# Fitting a minibinder to a universal stress protein

An exposed strand edge offers backbone hydrogen bonds, but water can satisfy those too. A binder must pair with such an edge while fitting the greasy and charged side chains around it. Here the target is a nucleotide-binding universal stress protein of the UspA family from Actinophytocola, and the binder has 85 residues. All structures and binding effects below come from computer prediction, not laboratory testing.

Target: MRDYEVGKDGLAVIVVGVDGTPRALHAAAWASGLARRERARLVFVYVEPITSPAYWSPFGMATAAEAANELVAELRRTVADYLGSMGVQWELVHHRGDPAHGLEKVAEELHADCIVVGRGGGGVAKFLINDARRPVVVVP

Starting binder: HIRIKIILLDDGKKVAIIILKNGTIAIVLADEDEDDDEFFKEVEELTDGETVTEVLDKDELKRYSDAIIHIAKDVPDNDIELNLN

The two are predicted to dock like this:
């Protein structure tokens, strides 16, 4: 009975990693189709990488933060335009930290049923596979 | 150690199911025009060169079918279906 409700009621929360690259956007489109079919809430997670040399100084931090905010704004517009016709409930989370670890951490906080990522995300998929606490889907 | 199983779907698409140490799974989808060697190399790269070929029996395939159906299905580009015949 309880196993039926967890497995049979489908996915409630899907997390997908985004970074603005074409591969990540393709994975986001794939996750959008899954969310629509499952009537799941889709959470786009952008992890602003703070491990770059730009963050070693106050000037670098300010410039990197502004660029990240601009990327997030562009991602919101792109996702809103794409999903506006699909009726998928969605949100975009801006997290700061290591991209791979941050994605898993946000997925844990949201109690995500799975994480979707694209290939070639600088080792994000590989990290998630090696330390996954929930199902991971890697989209080409 | 991890276990890797390759599933060939009815339309010729491939899916790798990676069974992780803690019992959860990772699913790697193949690109439409990706040949077997390219796909297997991608899976090997994702798993730090770990390659385990296991014989997939139909009882084991059935156990993963619901997970694959719930996770791998999508619109627009995903029409992956398990053939359990």
């Amino acid at each position: 009975m309880r196993d039926y409700e967890v497995g049979k009621d489908g996915l409630a929360v899907i997390v997908v990693g985004v970074d603005g690259t074409p591969r990540a956007l393709h994975a986001a489109a794939w996750a959008s189709g899954l969310a629509r079919r499952e009537r799941a809430r889709l959470v786009f997670v952008y992890v602003e990488p703070i491990t770059s040399p730009a963050y070693w100084s106050p000037f670098g931090m300010a410039t990197a933060a502004e660029a990240a905010n601009e990327l997030v704004a562009e991602l919101r517009r792109t996702v809103a335009d794409y999903l506006g016709s699909m009726g998928v409930q969605w949100e975009l989370v801006h997290h700061r930290g290591d991209p791979a670890h941050g994605l898993e951490k946000v997925a844990e906080e949201l109690h995500a049923d799975c994480i979707v990522v694209g290939r070639g995300g600088g080792g994000v998929a590989k990290f998630l596979i090696n330390d996954a606490r929930r199902p991971v889907v890697v989209v080409p | 150690h991890i276990r890797i199983k390759i599933i060939l779907l009815d339309d010729g698409k491939k899916v790798a199911i990676i069974i992780l140490k803690n019992g959860t799974i990772a699913i790697v989808l193949a690109d439409e025009d990706e040949d077997d060697d390219e796909f297997f190399k991608e899976v090997e790269e994702l798993t730090d060169g770990e390659t385990v070929t296991e014989v997939l029996d139909k009882d084991e395939l059935k156990r993963y079918s619901d997970a694959i159906i719930h996770i791998a299905k999508d619109v627009p580009d995903n029409d992956i279906e398990l053939n359990l015949n």

Each variant is built on and compared with the reference, the best design so far. Residues belong to the binder unless labelled as the target's.

## Around target R119 and I129

Problem. Loop residue E34 forms a salt bridge with target R119, and E45 in helix 1 grazes target K126. After E34F and E45K, does the binder bind more or less avidly?

Solution. Less avidly, the prediction suggests. F34 rests against target R119 and P140, but the binder shifts and L29 loses its hydrogen bond to target R119. The new packing probably cannot replace these polar links.

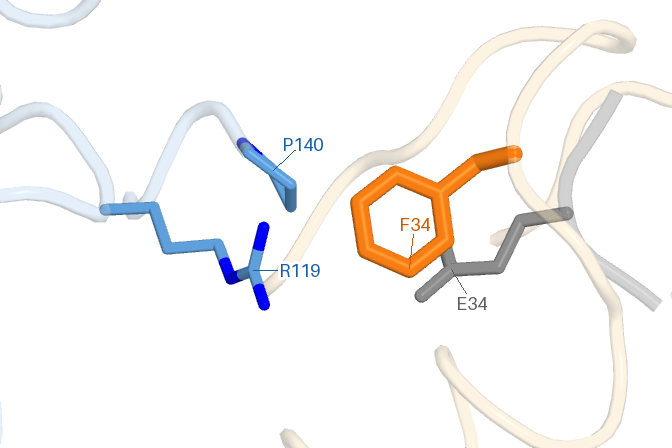
E34F beside target R119 and P140, with the old side chain gray, the new one orange and target residues blue. Dashes in these pictures mark polar contacts in a single prediction; the text counts only contacts that most of the models share.

Problem. E34W replaces the same acid, while D74V changes a loop residue with no lasting target contact. Is this variant a poorer binder than the reference?

Solution. Yes, it is predicted to be poorer. W34 meets target R119 and P140, and V74 reaches target W30 and R37. Again the binder moves and both polar links to target R119 vanish, a plausible cause.

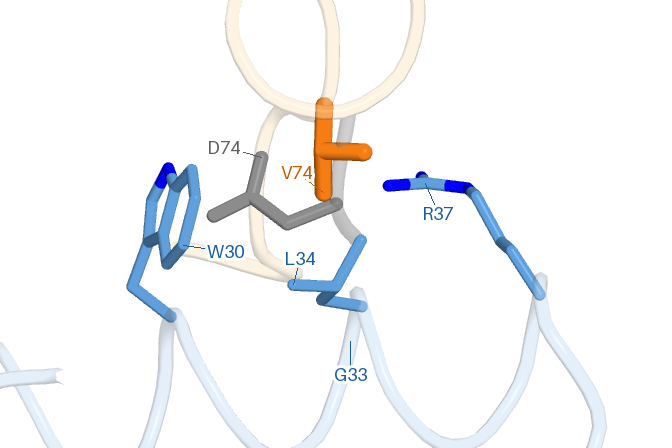
D74V beside target W30, G33, L34 and R37.

Problem. I18 in strand 2 brushes target I129, and L46 in helix 1 lies against target A125, K126 and I129. Do I18M and L46R destabilize the association?

Solution. Yes, greatly, in the prediction. No reliable arrangement emerges, so contacts cannot explain it. Arginine may suit poorly a greasy patch bordered by lysine, though M18 could contribute.

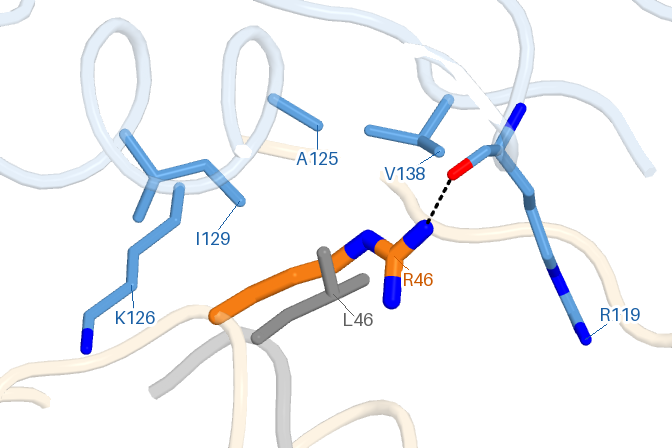
L46R with target R119, A125, K126, I129 and V138.

## The strand edge and its flanking helices

Problem. L29 in strand 3 touches target W30 and hydrogen-bonds through its backbone to target R119 and V138. A72 in helix 3 skims target W30. Do L29I and A72V raise or lower avidity?

Solution. Apparently neither; predicted binding is unchanged. I29 keeps those contacts and adds target P140, while V72 makes none consistently. Isoleucine likely serves because it preserves both greasiness and strand pairing.

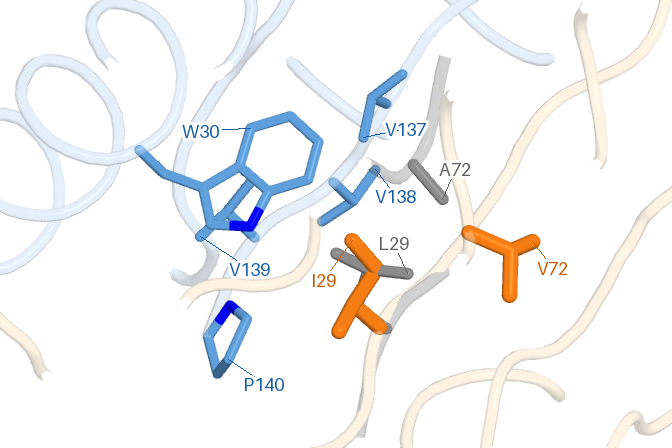
L29I and A72V near target W30, V138 and P140.

Problem. I71 in helix 3 contacts target V137, and loop residue V75 grazes target W30. Is the I71F, V75Q variant a poorer binder?

Solution. No, it is modelled as equivalent. The binder shifts, placing F71 against target W30, G33, L34 and R37, and Q75 against target W30. I68 takes over target V137, perhaps evening the exchange.

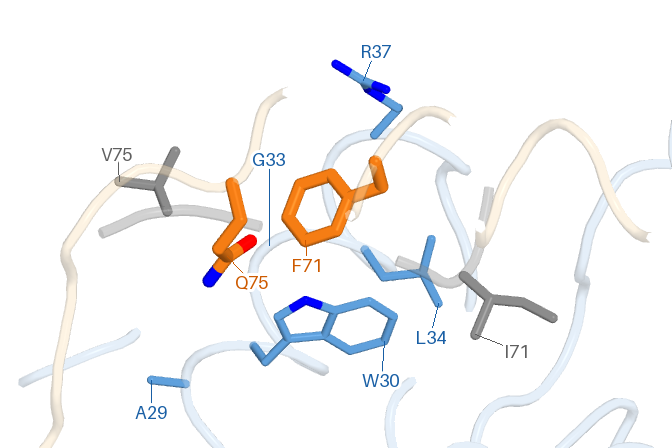
I71F and V75Q near target W30 and L34, with the old binder overlaid on the new pose.

Problem. L20 in strand 2 rests on target I129, and E34 pairs with target R119. Do L20P and E34L make the association less stable?

Solution. Yes, computed stability falls. P20 scarcely reaches target I129, L34 finds no regular partner, and N22 loses its hydrogen bond to target A132 as the binder moves. Proline may disturb the strand, but the missing acid is also suspect.

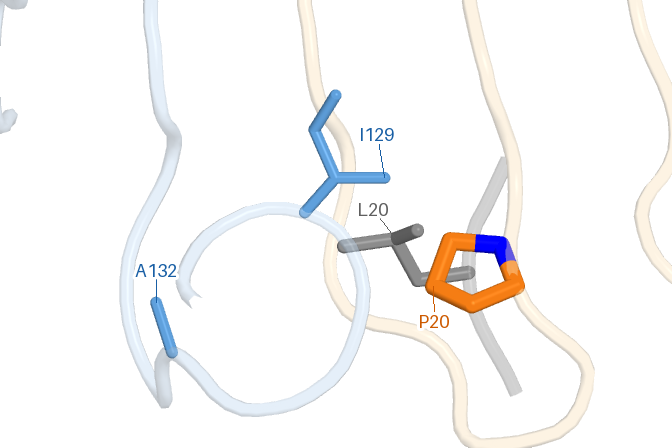
L20P beside target I129 and A132.

Problem. V28 in strand 3 sits against target V138, and V75 brushes target W30. After V28A and V75E, is binding more or less avid?

Solution. Predicted avidity is about the same. A28 and E75 only graze those partners. New contacts, including L29 with target P140, may offset the smaller side chain at 28.

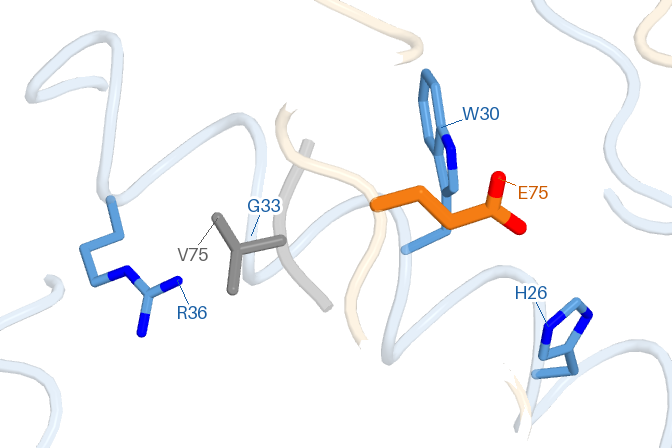
V75E near target H26, W30, G33 and R36.

Problem. I18 lightly meets target I129, while T24 in strand 3 contacts target A132 and R134. Is the I18E, T24P variant poorer than the reference?

Solution. Yes, far poorer by prediction. P24 adds target R133, but L20 leaves target I129 and N22 loses its bond to target A132. Proline may distort the strand, or E18 may bring charge into greasy surroundings.

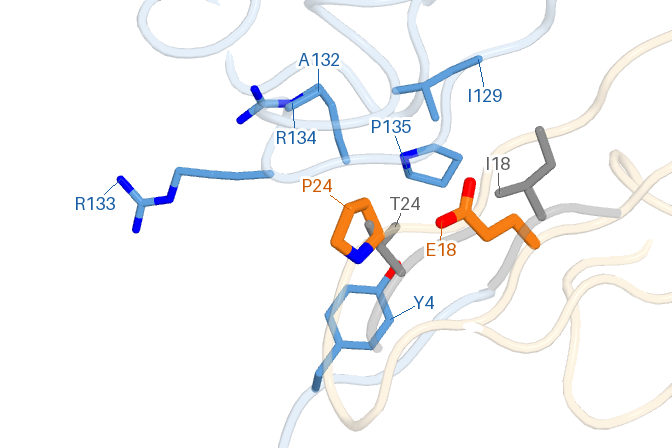
T24P and I18E near target I129, A132, R133 and R134.

Problem. Loop residue A30 skims target R119 and P140, and I71 contacts target V137. Do A30K and I71F destabilize the association?

Solution. No, modelled stability is similar. K30 stays peripheral, while F71 settles among target L11, L34, C114, P135 and V137. This nonpolar surface seems to accommodate a ring without rewarding it.

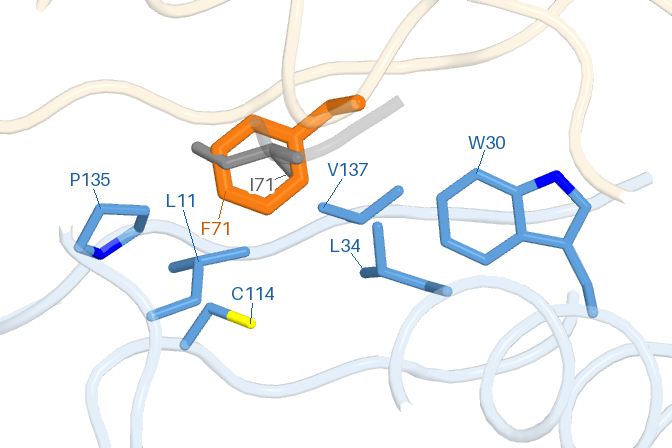
I71F among target L11, W30, L34, C114, P135 and V137.

Problem. F39 in helix 1 grazes target R119, and I71 lies on target V137. Do F39Y and I71Q raise or lower avidity?

Solution. They are predicted to lower it. Y39 remains marginal, and Q71 hydrogen-bonds to target W30 in a shifted complex. A polar amide probably suits this greasy region less well than isoleucine or phenylalanine.

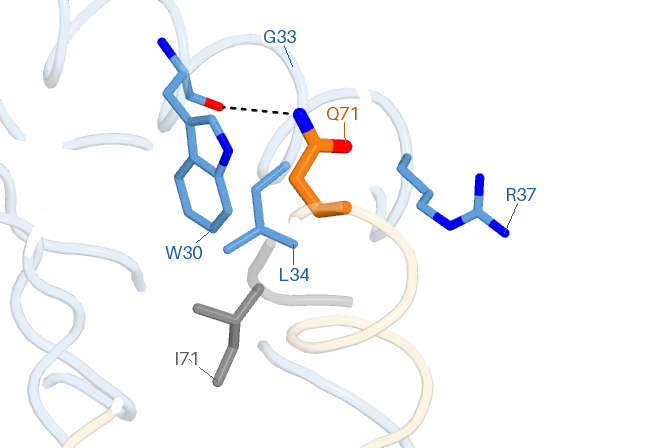
I71Q near target W30, G33, L34 and R37, with the old binder overlaid on the new pose.

## Helix 3 and the tail

Problem. In helix 3, A67 has no consistent partner and H70 hydrogen-bonds to target E38. Is the A67T, H70R variant a poorer binder?

Solution. No, it is predicted to be better and becomes the reference. T67 reaches target V6 and L11, and R70 forms a salt bridge with target E38. Added packing and a dependable positive charge could both help.

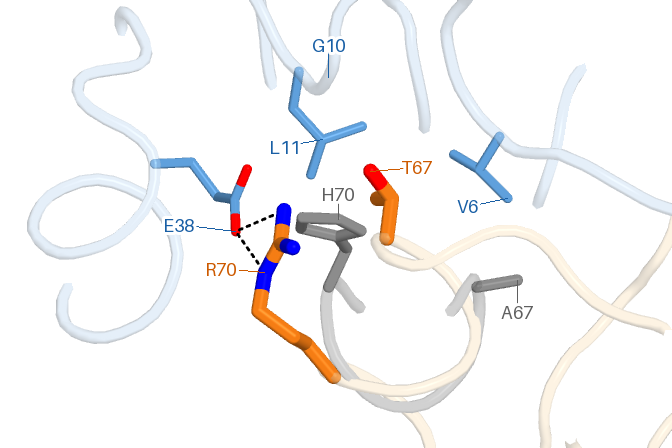
H70R and A67T near target V6, L11 and E38, with the old binder overlaid on the new pose.

Problem. D66 in helix 3 makes no regular target contact, and D74 now brushes target W30 and R37. Do D66H and D74E make the association less stable?

Solution. Yes, according to the prediction. E74 gains a salt bridge with target R37 but approaches the like charge of target E38, while I80 and L82 leave target A29. Repulsion and looser tail packing may outweigh the gain.

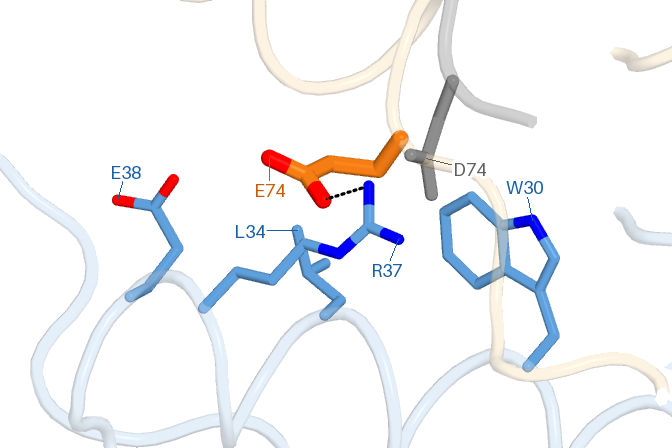
D74E beside target W30, L34, R37 and E38.

Problem. I68 in helix 3 contacts target Y4 and E5. L84 in the tail touches target G20, L25, E74 and L75. After I68A and L84F, is binding more or less avid?

Solution. Less avid, in the model. F84 adds target T78, but A68 loses its partners and T67 leaves target L11. Alanine is probably too short to hold the target's N-terminal segment.

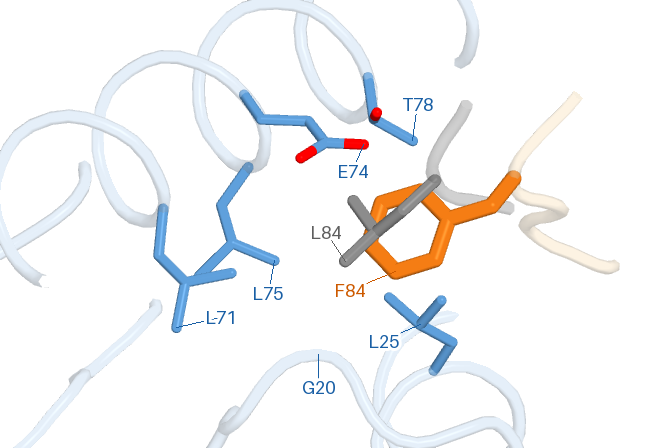
L84F among target G20, L25, L71, E74, L75 and T78.

Problem. I71 now rests on target W30 and V137, and the backbone of tail residue N83 hydrogen-bonds to target T78. Is the I71T, N83D variant poorer?

Solution. Yes, it is computed to be poorer. T71 touches target W30 and L34 but not V137, and D83 loses the bond. Polarity at 71 again looks unsuitable, though the loosened tail may share responsibility.

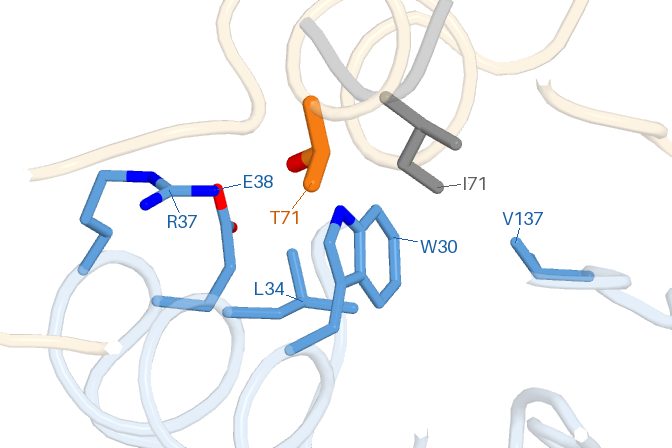
I71T near target W30, L34, R37, E38 and V137.

Problem. T67 lies against target V6 and L11, and tail residue E81 grazes target Y82. Do T67A and E81D destabilize the association?

Solution. Yes, predicted stability drops. A67 only skims target V6 and G7, and D81 has no lasting contact. This fits a packing role for threonine, although the second swap prevents proof.

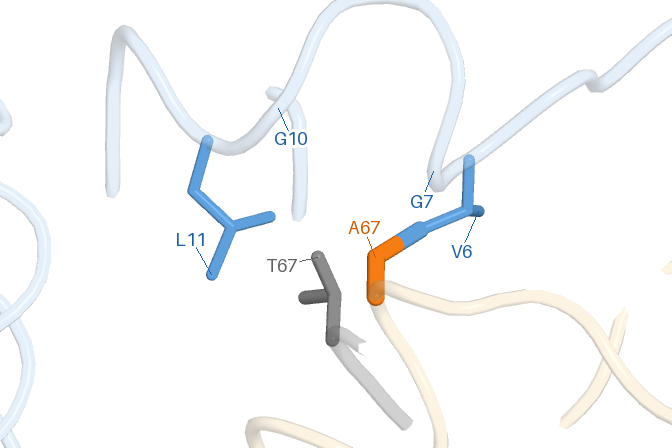
T67A near target V6, G7, G10 and L11.

## The binder's sheet and its neighbours

Problem. L20 contacts target I129, while loop residue D35 has no regular partner. Do L20M and D35S raise or lower avidity?

Solution. Modelled avidity is lower. M20 keeps target I129 and adds target A132, while I80 leaves target A29. These contacts offer no clear explanation.

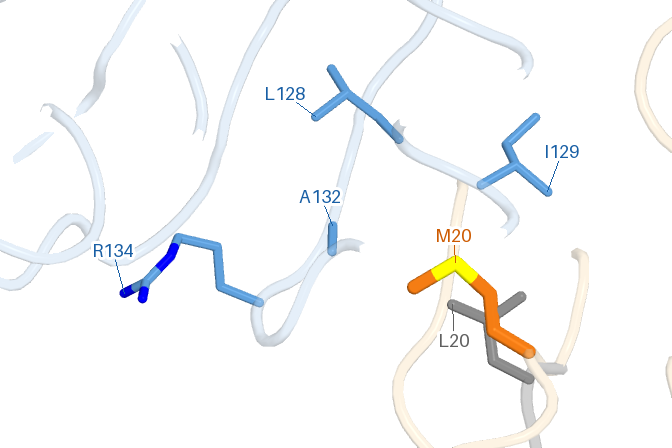
L20M beside target L128, I129, A132 and R134.

Problem. E34 pairs with target R119, and L46 covers target A125, K126 and I129. Is the E34D, L46A variant a poorer binder?

Solution. Yes, it is predicted to be much poorer. D34 keeps the salt bridge, whereas A46 hardly reaches target K126 and I129. Lost nonpolar packing is the likelier cause, consistent with the L46R variant.

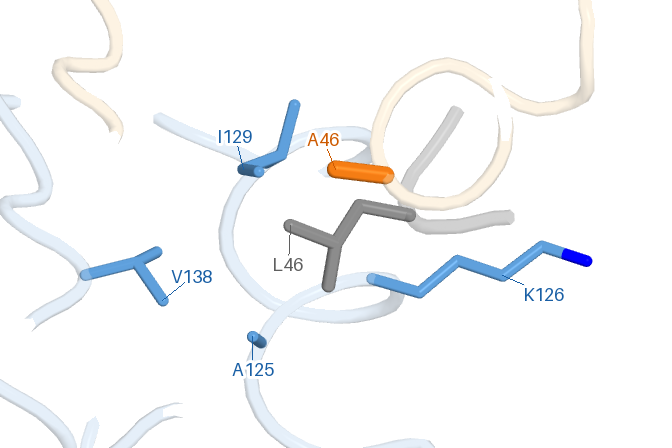
L46A near target A125, K126, I129 and V138.

Problem. I27 in strand 3 pairs its backbone with target V136 and V138, and E81 brushes target Y82. Do I27S and E81D make the association less stable?

Solution. Yes, in the prediction. S27 keeps both pairings, but I25 loses its bond to target V136, and N85 its bond to target E74. Serine may support the strand less well, though E81D could contribute.

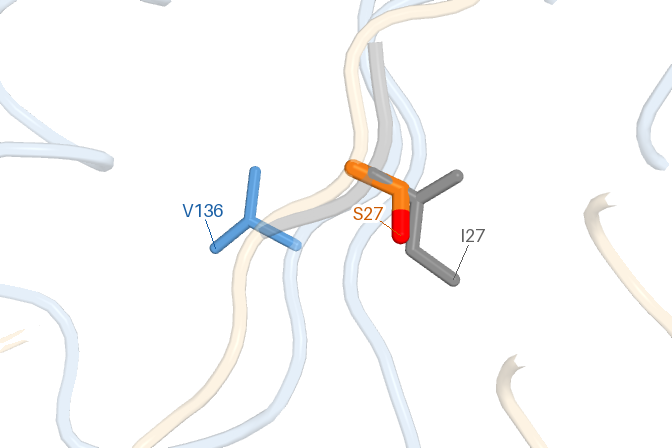
I27S beside target V136.

Problem. V28 rests on target V138, and tail residue L82 contacts target L25, A28, A29, T78 and Y82. After V28I and L82P, is binding more or less avid?

Solution. More avid, the prediction suggests, and this variant becomes the reference. I28 spans target V138 and I129, taking over the latter from L46, while P82 loses its contacts. The extra carbon at 28 plausibly fills space, but neither swap is tested alone.

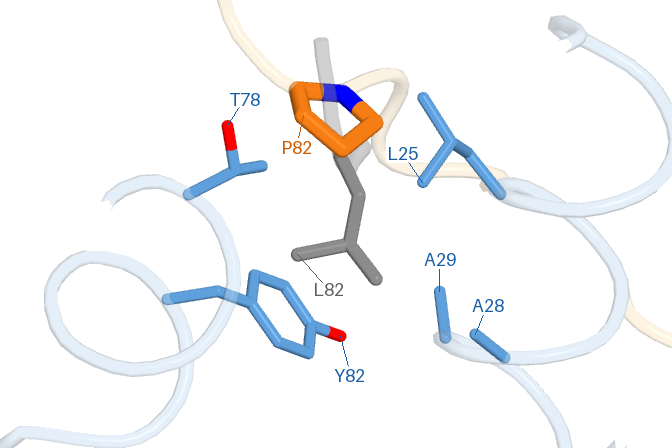
L82P near target L25, A28, A29, T78 and Y82.

## The assembled interface

The best design carries V28I, A67T, H70R and L82P, and is predicted to bind far better than the start.

Final binder: HIRIKIILLDDGKKVAIIILKNGTIAIILADEDEDDDEFFKEVEELTDGETVTEVLDKDELKRYSDTIIRIAKDVPDNDIEPNLN

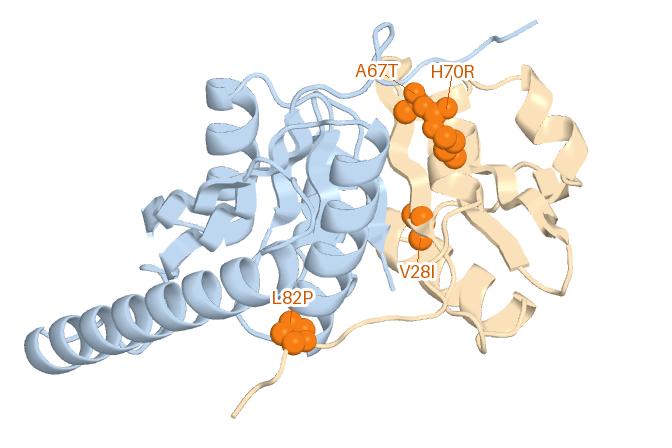
The final complex, with the target pale blue, the binder pale orange and changed side chains as orange spheres.

The predictions favor an intact strand at binder positions 25 to 29, paired with target V136 and V138. They favor nonpolar side chains around target I129, with leucine at 20 and isoleucine at 28. Leucine at 46 also looks worth keeping, although its packing recedes in the final complex.

Helix 3 appears to need threonine at 67 near target L11, a bulky nonpolar residue at 68 against target Y4 to V6, and another at 71 against target W30, L34 and V137. The favored charge pairs include E34 with target R119 and R70 with target E38.

Variants fare worse in the predictions when they carry proline at 20 or 24, alanine at 46 or 68, arginine at 46, serine at 27, a polar residue at 71 or no acid at 34. Because the swaps come in pairs, each of these warnings remains an inference.